The surface this minibinder covers on a bacterial Roadblock/LAMTOR2 domain-containing protein has an exposed strand edge and, beside it, a hydrophobic patch bordered by charged helical residues.

Target: MADQGRLVGQDARSGGKEILASLSKVASIRGGLLVTPDGLVITAQLPPRSQVEALAALGATLGRELELGSARLERGAFRMALFAADNGTLFVGGSRVGFLILLGERNADMASVRMALGRALDHL

Starting binder: SRRRREIVRPFKRLLERTLNSIKFRVFFEGDDDEEDEEEDKELLSSIMLRLIDKLEDDDDDDDDDVDESLDELANIFSFFF

Predicted starting complex, target first:
Amino acid sequence: MADQGRLVGQDARSGGKEILASLSKVASIRGGLLVTPDGLVITAQLPPRSQVEALAALGATLGRELELGSARLERGAFRMALFAADNGTLFVGGSRVGFLILLGERNADMASVRMALGRALDHL
Amino acid sequence: SRRRREIVRPFKRLLERTLNSIKFRVFFEGDDDEEDEEEDKELLSSIMLRLIDKLEDDDDDDDDDVDESLDELANIFSFFF
């Protein structure tokens, strides 16, 4: 029942940082970031030399396009999307704060990550 | 303009091949696993085509910056997809 001012920027950044730290412990997750819909980084936990601003812009663009396209499908409110490709996996979750982006290895356990991401989105 | 087309055309083919190999799933509030693989694939295709259109925006101030942006996007895209 802590209905507090989570809208305060420092509290949102701290909450997101804890959530990303927990998600980064999930097997085969390289890291992630929480971004505003406009592509500004709220917090990130990524390997060294990651192109954080580029990843944030791409992630926010994907998130906005997912929300827009999902509305046209009339399948309900967008919650999350999973991309599995040859070089790795990408997870995008929607929240009121913005988008939570996770980067995983090719062999990431999609079901485990989906469940962990869902719990994380409930706490944002 | 000719130089831009020479760069964009191969990039589009790379994206199309990558799209054929990507597994994509979207989940909604109160929904279980995938309900319609064809809709999910159409959604993914629409998103990627819109990204390509943004790269082809004909703001043709064309210079080395355009080439570097395409290379960076391709590298990031390969990292994600």
């Amino acid at each position: 029942m802590a209905d507090q001012g989570r809208l305060v920027g420092q509290d949102a950044r701290s909450g997101g940082k804890e959530i990303l730290a927990s998600l980064s412990k999930v097997a085969s997750i390289r890291g992630g970031l929480l971004v505003t819909p406009d592509g500004l980084v709220i917090t990130a936990q990524l390997p060294p030399r990651s192109q954080v601003e580029a990843l944030a812009a791409l992630g926010a663009t994907l998130g906005r396009e997912l929300e827009l396209g999902s509305a046209r499908l009339e399948r309900g409110a967008f919650r999350m999307a999973l991309f599995a490709a040859d070089n790795g996996t990408l997870f995008v979750g929607g929240s009121r704060v913005g988008f939570l982006i996770l980067l995983g290895e090719r062999n990431a356990d999609m079901a485990s990550v989906r469940m962990a991401l869902g719990r994380a989105l409930d706490h944002l | 303009s000719r130089r831009r087309r020479e760069i964009v055309r191969p990039f589009k083919r790379l994206l199309e091949r990558t799209l054929n190999s990507i597994k994509f799933r979207v989940f909604f509030e109160g929904d279980d696993d995938e309900e319609d693989e064809e809709e999910d694939k159409e959604l993914l295709s629409s998103i990627m085509l819109r990204l390509i259109d943004k790269l082809e925006d004909d703001d043709d101030d064309d210079d080395d910056d355009v080439d570097e942006s395409l290379d960076e996007l391709a590298n990031i895209f390969s990292f994600f997809f």

All structures here are predicted, and all effects on binding are computed from them, not measured. Each mutant is built on and compared with the reference, the best design so far.

## Mutant 1

Binder F24, on the strand, touches target L66, A81 and F83, while binder I47, on the second helix, meets target E65 and L66. What follows from F24M and I47K?

The mutant is predicted to bind worse and has no reliable placement. Losing a ring or putting charge beside a leucine could be responsible.

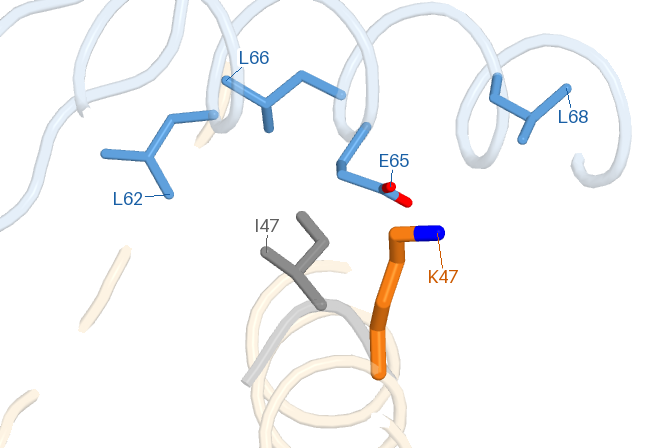
I47K overlaid on the reference pose near target L62, E65, L66 and L68, with the old side chain gray, the new orange and target residues blue. The close-ups each come from a single predicted structure, whose polar contacts are dashed; some don't hold up in repeat predictions, and the text doesn't count them.

## Mutant 2

Binder V26 rests on target F78, and binder F80, in the third helix, on target L55, L58 and L103. How do V26D and F80Y fare?

They score far below the reference, with no convincing pose. Both add polarity at hydrophobic contacts, probably making burial costly.

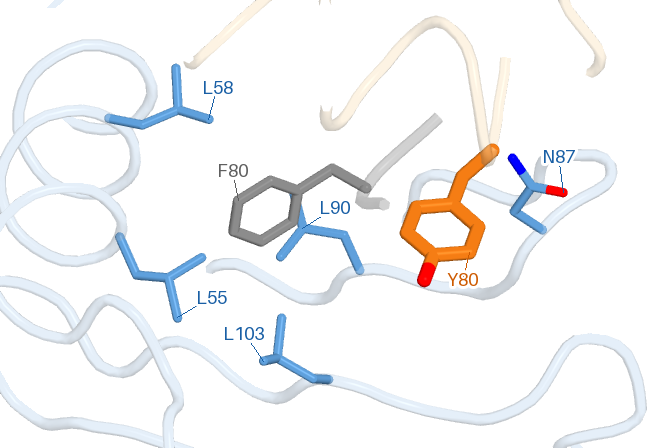
F80Y overlaid on the reference pose near target L55, L58 and L103.

## Mutant 3

The binder's strand residue F28 lies against target S70 and the R75 to F78 loop. What if F28L accompanies I47F, beside target E65 and L66?

Predicted binding is far worse, and the placement is uncertain. Leucine may fit the loop poorly, or phenylalanine may crowd the target helix.

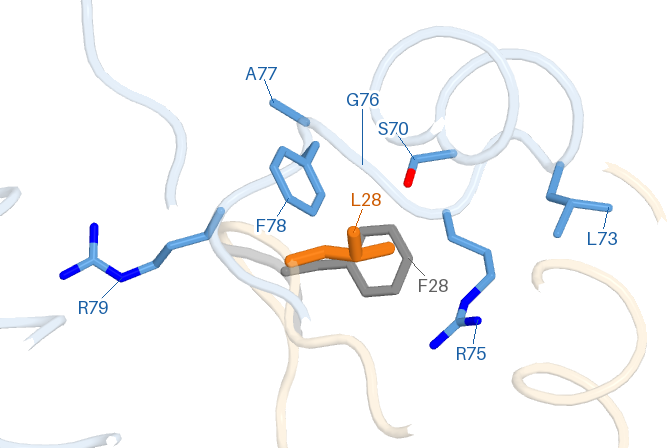
F28L beside target S70, L73 and R75 to R79.

## Mutant 4

Binder R25 pairs backbones with target L82, and binder L43 touches target G69 and L73. What do R25V and L43D do, together with F28Y at the target loop?

This mutant scores far below the reference and cannot be placed reliably. Aspartate against a nonpolar patch is a plausible cause, though it is not isolated.

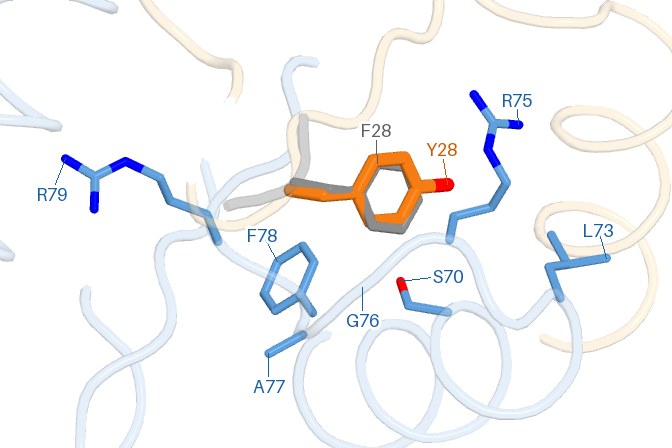
F28Y beside target S70, L73 and R75 to R79.

## Mutant 5

In the binder's first helix, S21 grazes target A84; in its second, D40 forms a salt bridge with target R75. Do S21V and D40N matter?

The mutant scores about level, so the reference stays. The bridge disappears while contacts form elsewhere, including binder I22 with target A85, suggesting that the bridge is dispensable or compensated.

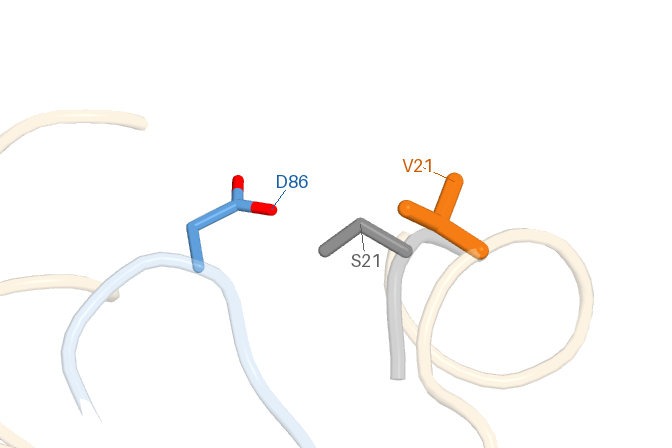
S21V near target D86.

## Mutant 6

Binder E39 touches target L73 and pairs with its R75, while the binder's terminal F81 leans on target F83. Where do E39R and F81A lead?

They are predicted to bind better, and this becomes the reference. Binder R39 still touches target L73, despite the like charge of target R75, and binder A81 makes a backbone hydrogen bond to target N87. That bond and new packing of binder F79 on target L58 may outweigh the repulsion.

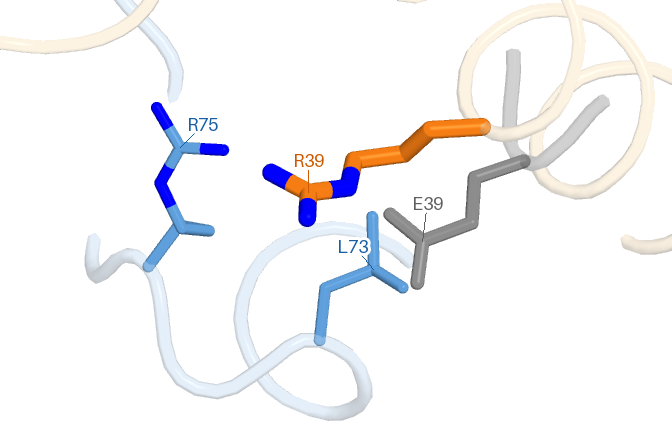
E39R beside target L73 and R75.

## Mutant 7

Binder F27 pairs backbones with target R79 and M80 and lies against M80 and R114. What happens with F27M plus L43Y, facing target G69 and L73?

The pair scores far below the reference, without a trustworthy pose. The strand may miss its ring, or the tyrosine hydroxyl may be hard to bury.

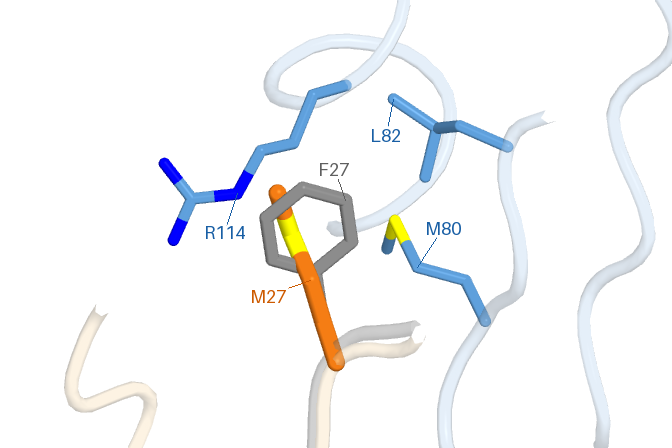
F27M beside target M80, L82 and R114.

## Mutant 8

Binder F28 now touches target S70, R75 and F78, and the binder's loop residue D33 bridges to target R114. What comes of F28Y with D33K?

Predicted binding is about unchanged, and neither is kept. Binder Y28 trades target F78 for G76 and A77, while K33 finds no lasting partner. Tyrosine seems tolerated, which points to the other substitutions in mutant 4.

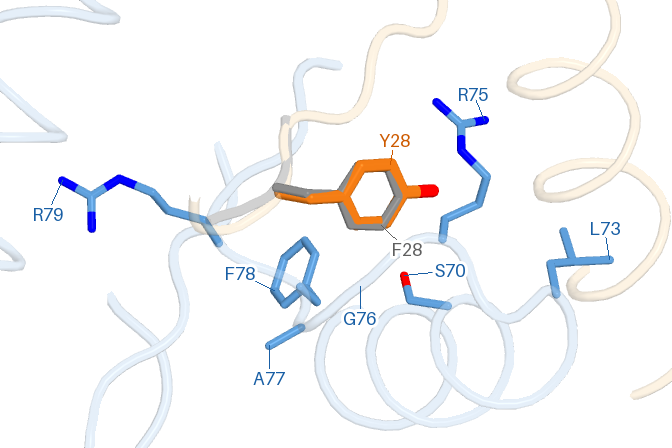
F28Y against target S70, L73 and R75 to R79.

## Mutant 9

Binder I22 touches target F83, binder K23 pairs backbones with target A84, and binder R50 bridges to target E65. How does the complex take I22V, K23P and R50N?

It scores far below the reference, with no dependable arrangement. Proline restricts the backbone and may distort the strand, though its companions could contribute.

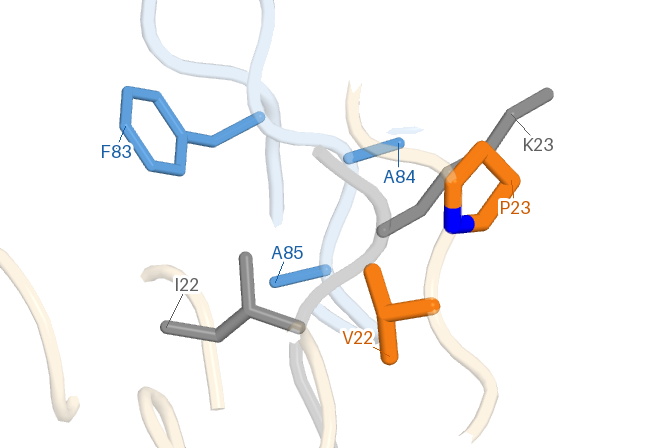
K23P and I22V beside target F83, A84 and A85.

## Mutant 10

Binder D31, in a loop, has no stable target contact. What if D31S joins F28E, replacing the ring against target S70, R75 and F78?

The mutant scores about the same, leaving the reference in place. Binder E28 packs along the loop, hydrogen-bonds to target S70 and forms a salt bridge with target R75. Polar bonds apparently can stand in for the ring here.

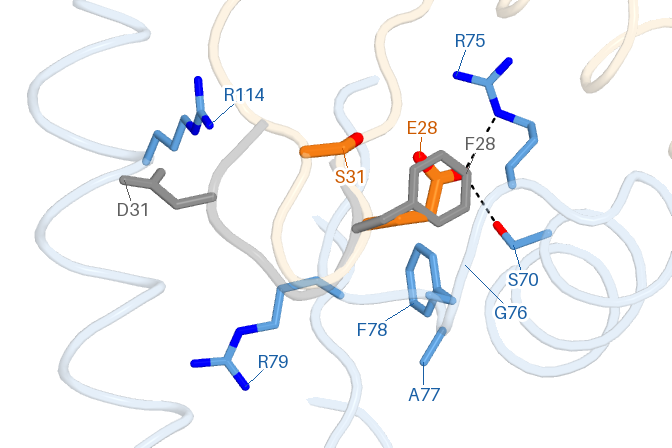
F28E and D31S with target S70, R75 to R79 and R114.

## Mutant 11

Binder R25 bonds to and rests on target L82, while binder R39 touches target L73. What is the effect of R25W and R39W?

The mutant is predicted to bind far worse. Binder W25 also reaches target A84 and M110, but the pose shifts, separating binder F28 from target F78 and binder L43 from target G69. The added bulk probably disturbs the wider fit.

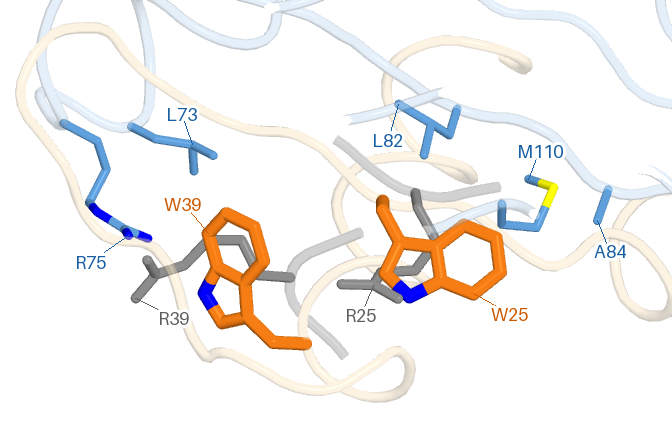
R25W and R39W with target L73, R75, L82, A84 and M110.

## Mutant 12

On the binder's second helix, L43 covers target G69 and L73, and L51 meets target E65. What do L43F and L51M bring?

They score above the reference and are carried forward. Binder F43 adds target S70, M51 keeps target E65, and the strand gains some contacts while shedding others. Glycine plausibly leaves room for a flat, nonpolar ring, although methionine may share the credit.

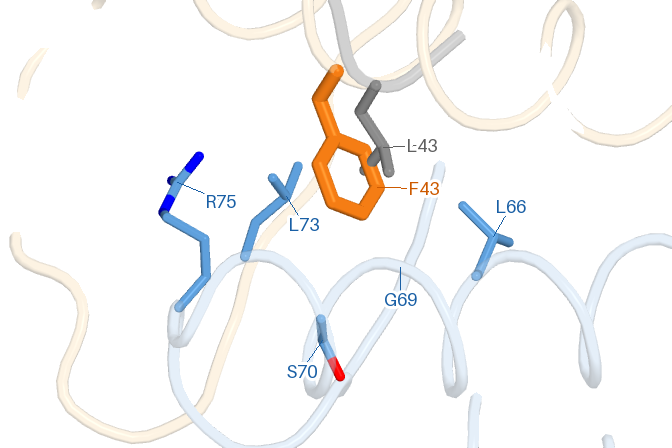
L43F beside target L66, G69, S70, L73 and R75.

## Mutant 13

Binder F24 sits on target A81 and F83, and binder I47 on target E65 and L66. How do F24K and I47D compare?

They score far below the reference, and no credible pose emerges. Both put charge into nonpolar packing, and target E65 may also repel the aspartate.

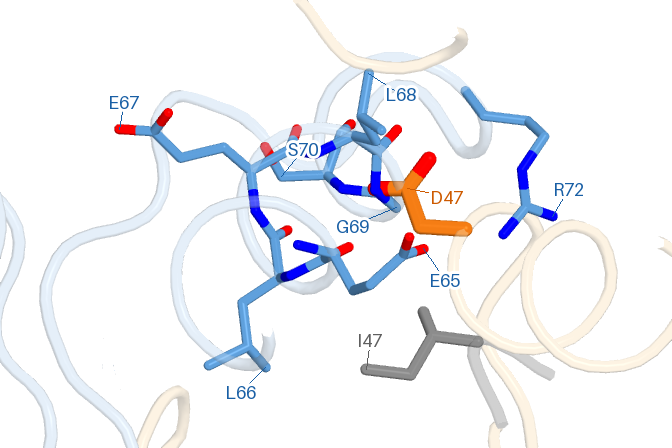
I47D overlaid on the reference pose near target E65, L66 and G69.

## Mutant 14

Binder R50 pairs with target E65 near target R72, while binder F80 now contacts target F83 and L90. What about R50K with F80V?

Binding is predicted to be far worse. Binder K50 touches target R72 but lacks the bridge, and V80 moves to target G88, with a backbone hydrogen bond to target R30. Valine may be too small for the hydrophobic patch, though the lysine's share is unknown.

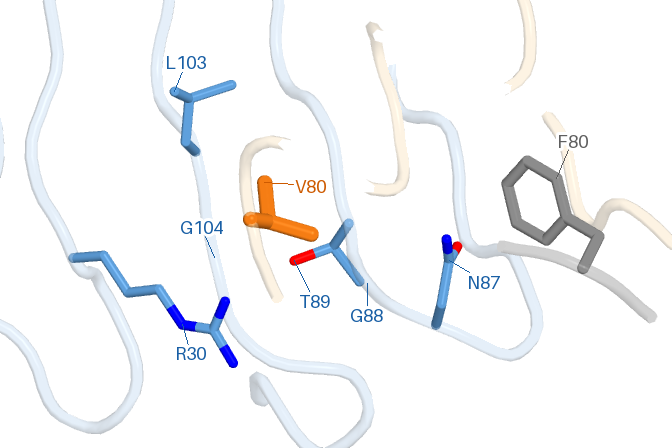
F80V near target R30, N87, G88 and L103, with the reference binder overlaid on the new pose.

## Mutant 15

Binder I22 now lies on target A85, next to binder K23's backbone bond with target A84. What do I22V and K23P do with binder R50 intact?

They score far below the reference, with the pose unresolved. This pair therefore suffices without R50N, and proline seems the likelier cause.

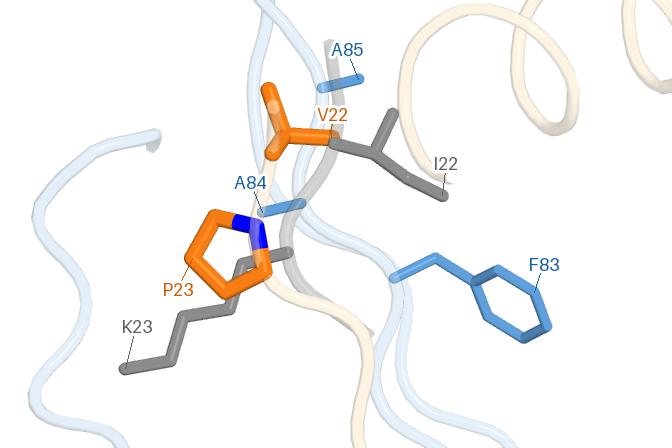
K23P and I22V near target F83, A84 and A85.

## Mutant 16

Binder E29 pairs backbones with target A77, and binder F79 nestles among target L55, L58, L90 and L103. Where do E29K and F79L land?

The mutant is predicted to bind far worse. Binder K29 keeps the backbone bond but lies against positive target R79, and binder L79 retains only target L55. Lost hydrophobic packing is a likely cause, perhaps compounded by repulsion.

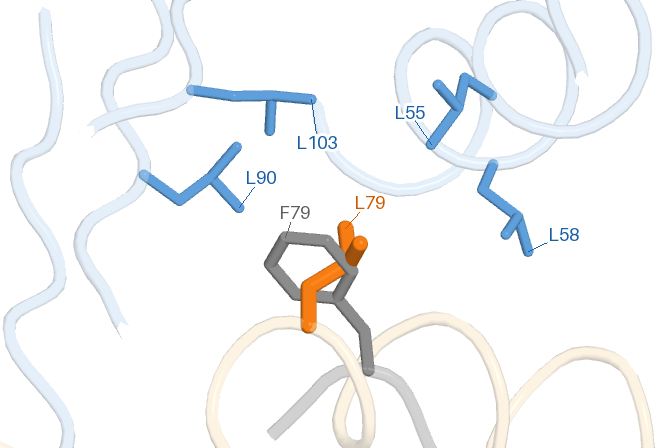
F79L with target L55, L58, L90 and L103.

## Mutant 17

In the binder's first helix, K12 and R17 make no lasting target contact, while binder R50 sits between target E65 and R72. What results from K12R, R17E and R50D?

The mutant scores above the reference and replaces it. Binder D50 packs against target R72 and forms a salt bridge with it, though target E65 is now a nearby like charge. Switching partners may explain the gain, but the first-helix substitutions could act indirectly.

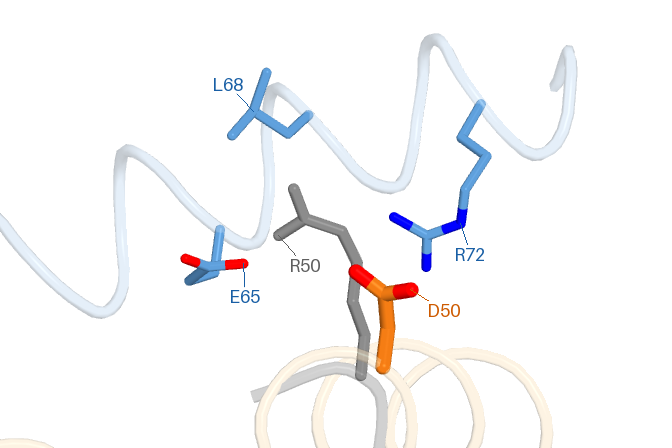
R50D beside target E65, L68 and R72.

## Mutant 18

Binder K23 and E29 pair backbones with target A84 and A77, and E29 also bridges to target R79. Binder E72 touches target T61 and bridges to target R64. How do K23P, E29G and E72Q fare?

They score far below the reference. Both backbone bonds survive, but both salt bridges vanish, and binder F79 and F80 lose contacts with target N87 and L90, respectively. Lost charge pairing and proline strain may each contribute.

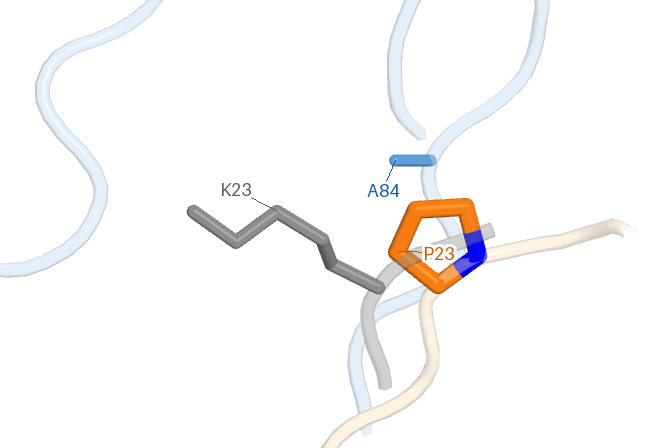
K23P beside target A84.

## What the predictions favor

The best design is mutant 17, predicted to bind far better than the start. It carries K12R, R17E, E39R, L43F, R50D, L51M and F81A.

Final binder: SRRRREIVRPFRRLLEETLNSIKFRVFFEGDDDEEDEERDKEFLSSIMLDMIDKLEDDDDDDDDDVDESLDELANIFSFFA

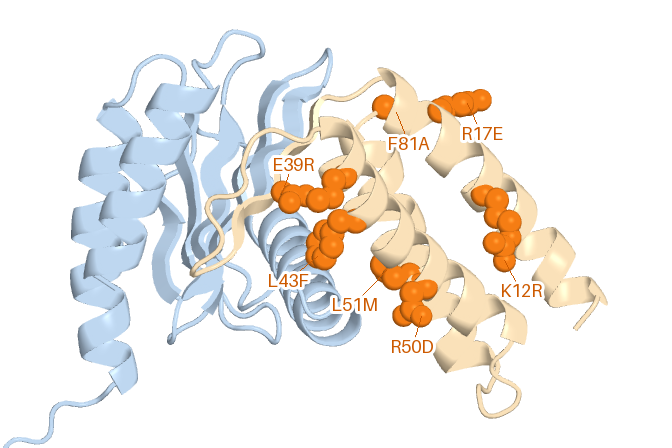
The final complex, with the target pale blue, the binder pale orange and side chains that differ from the start as orange spheres.

The predictions favor a binder strand, positions 23 to 29, paired with the target's edge and presenting hydrophobic F24, V26 and F27. Binder position 28 is more permissive, accepting phenylalanine, tyrosine or glutamate. Against the target helix, they favor nonpolar binder F43, I47 and M51, with acidic D50 and E72 facing target arginines. At the binder's end, they favor aromatic F79 and F80 on the leucine-rich patch, followed by a small residue.

Because substitutions come in groups, these individual preferences are inferences. With that limit, the predictions argue against proline at binder position 23, paired tryptophans at 25 and 39, smaller side chains at 79 and 80, and charges or hydroxyls within the hydrophobic heart of the interface.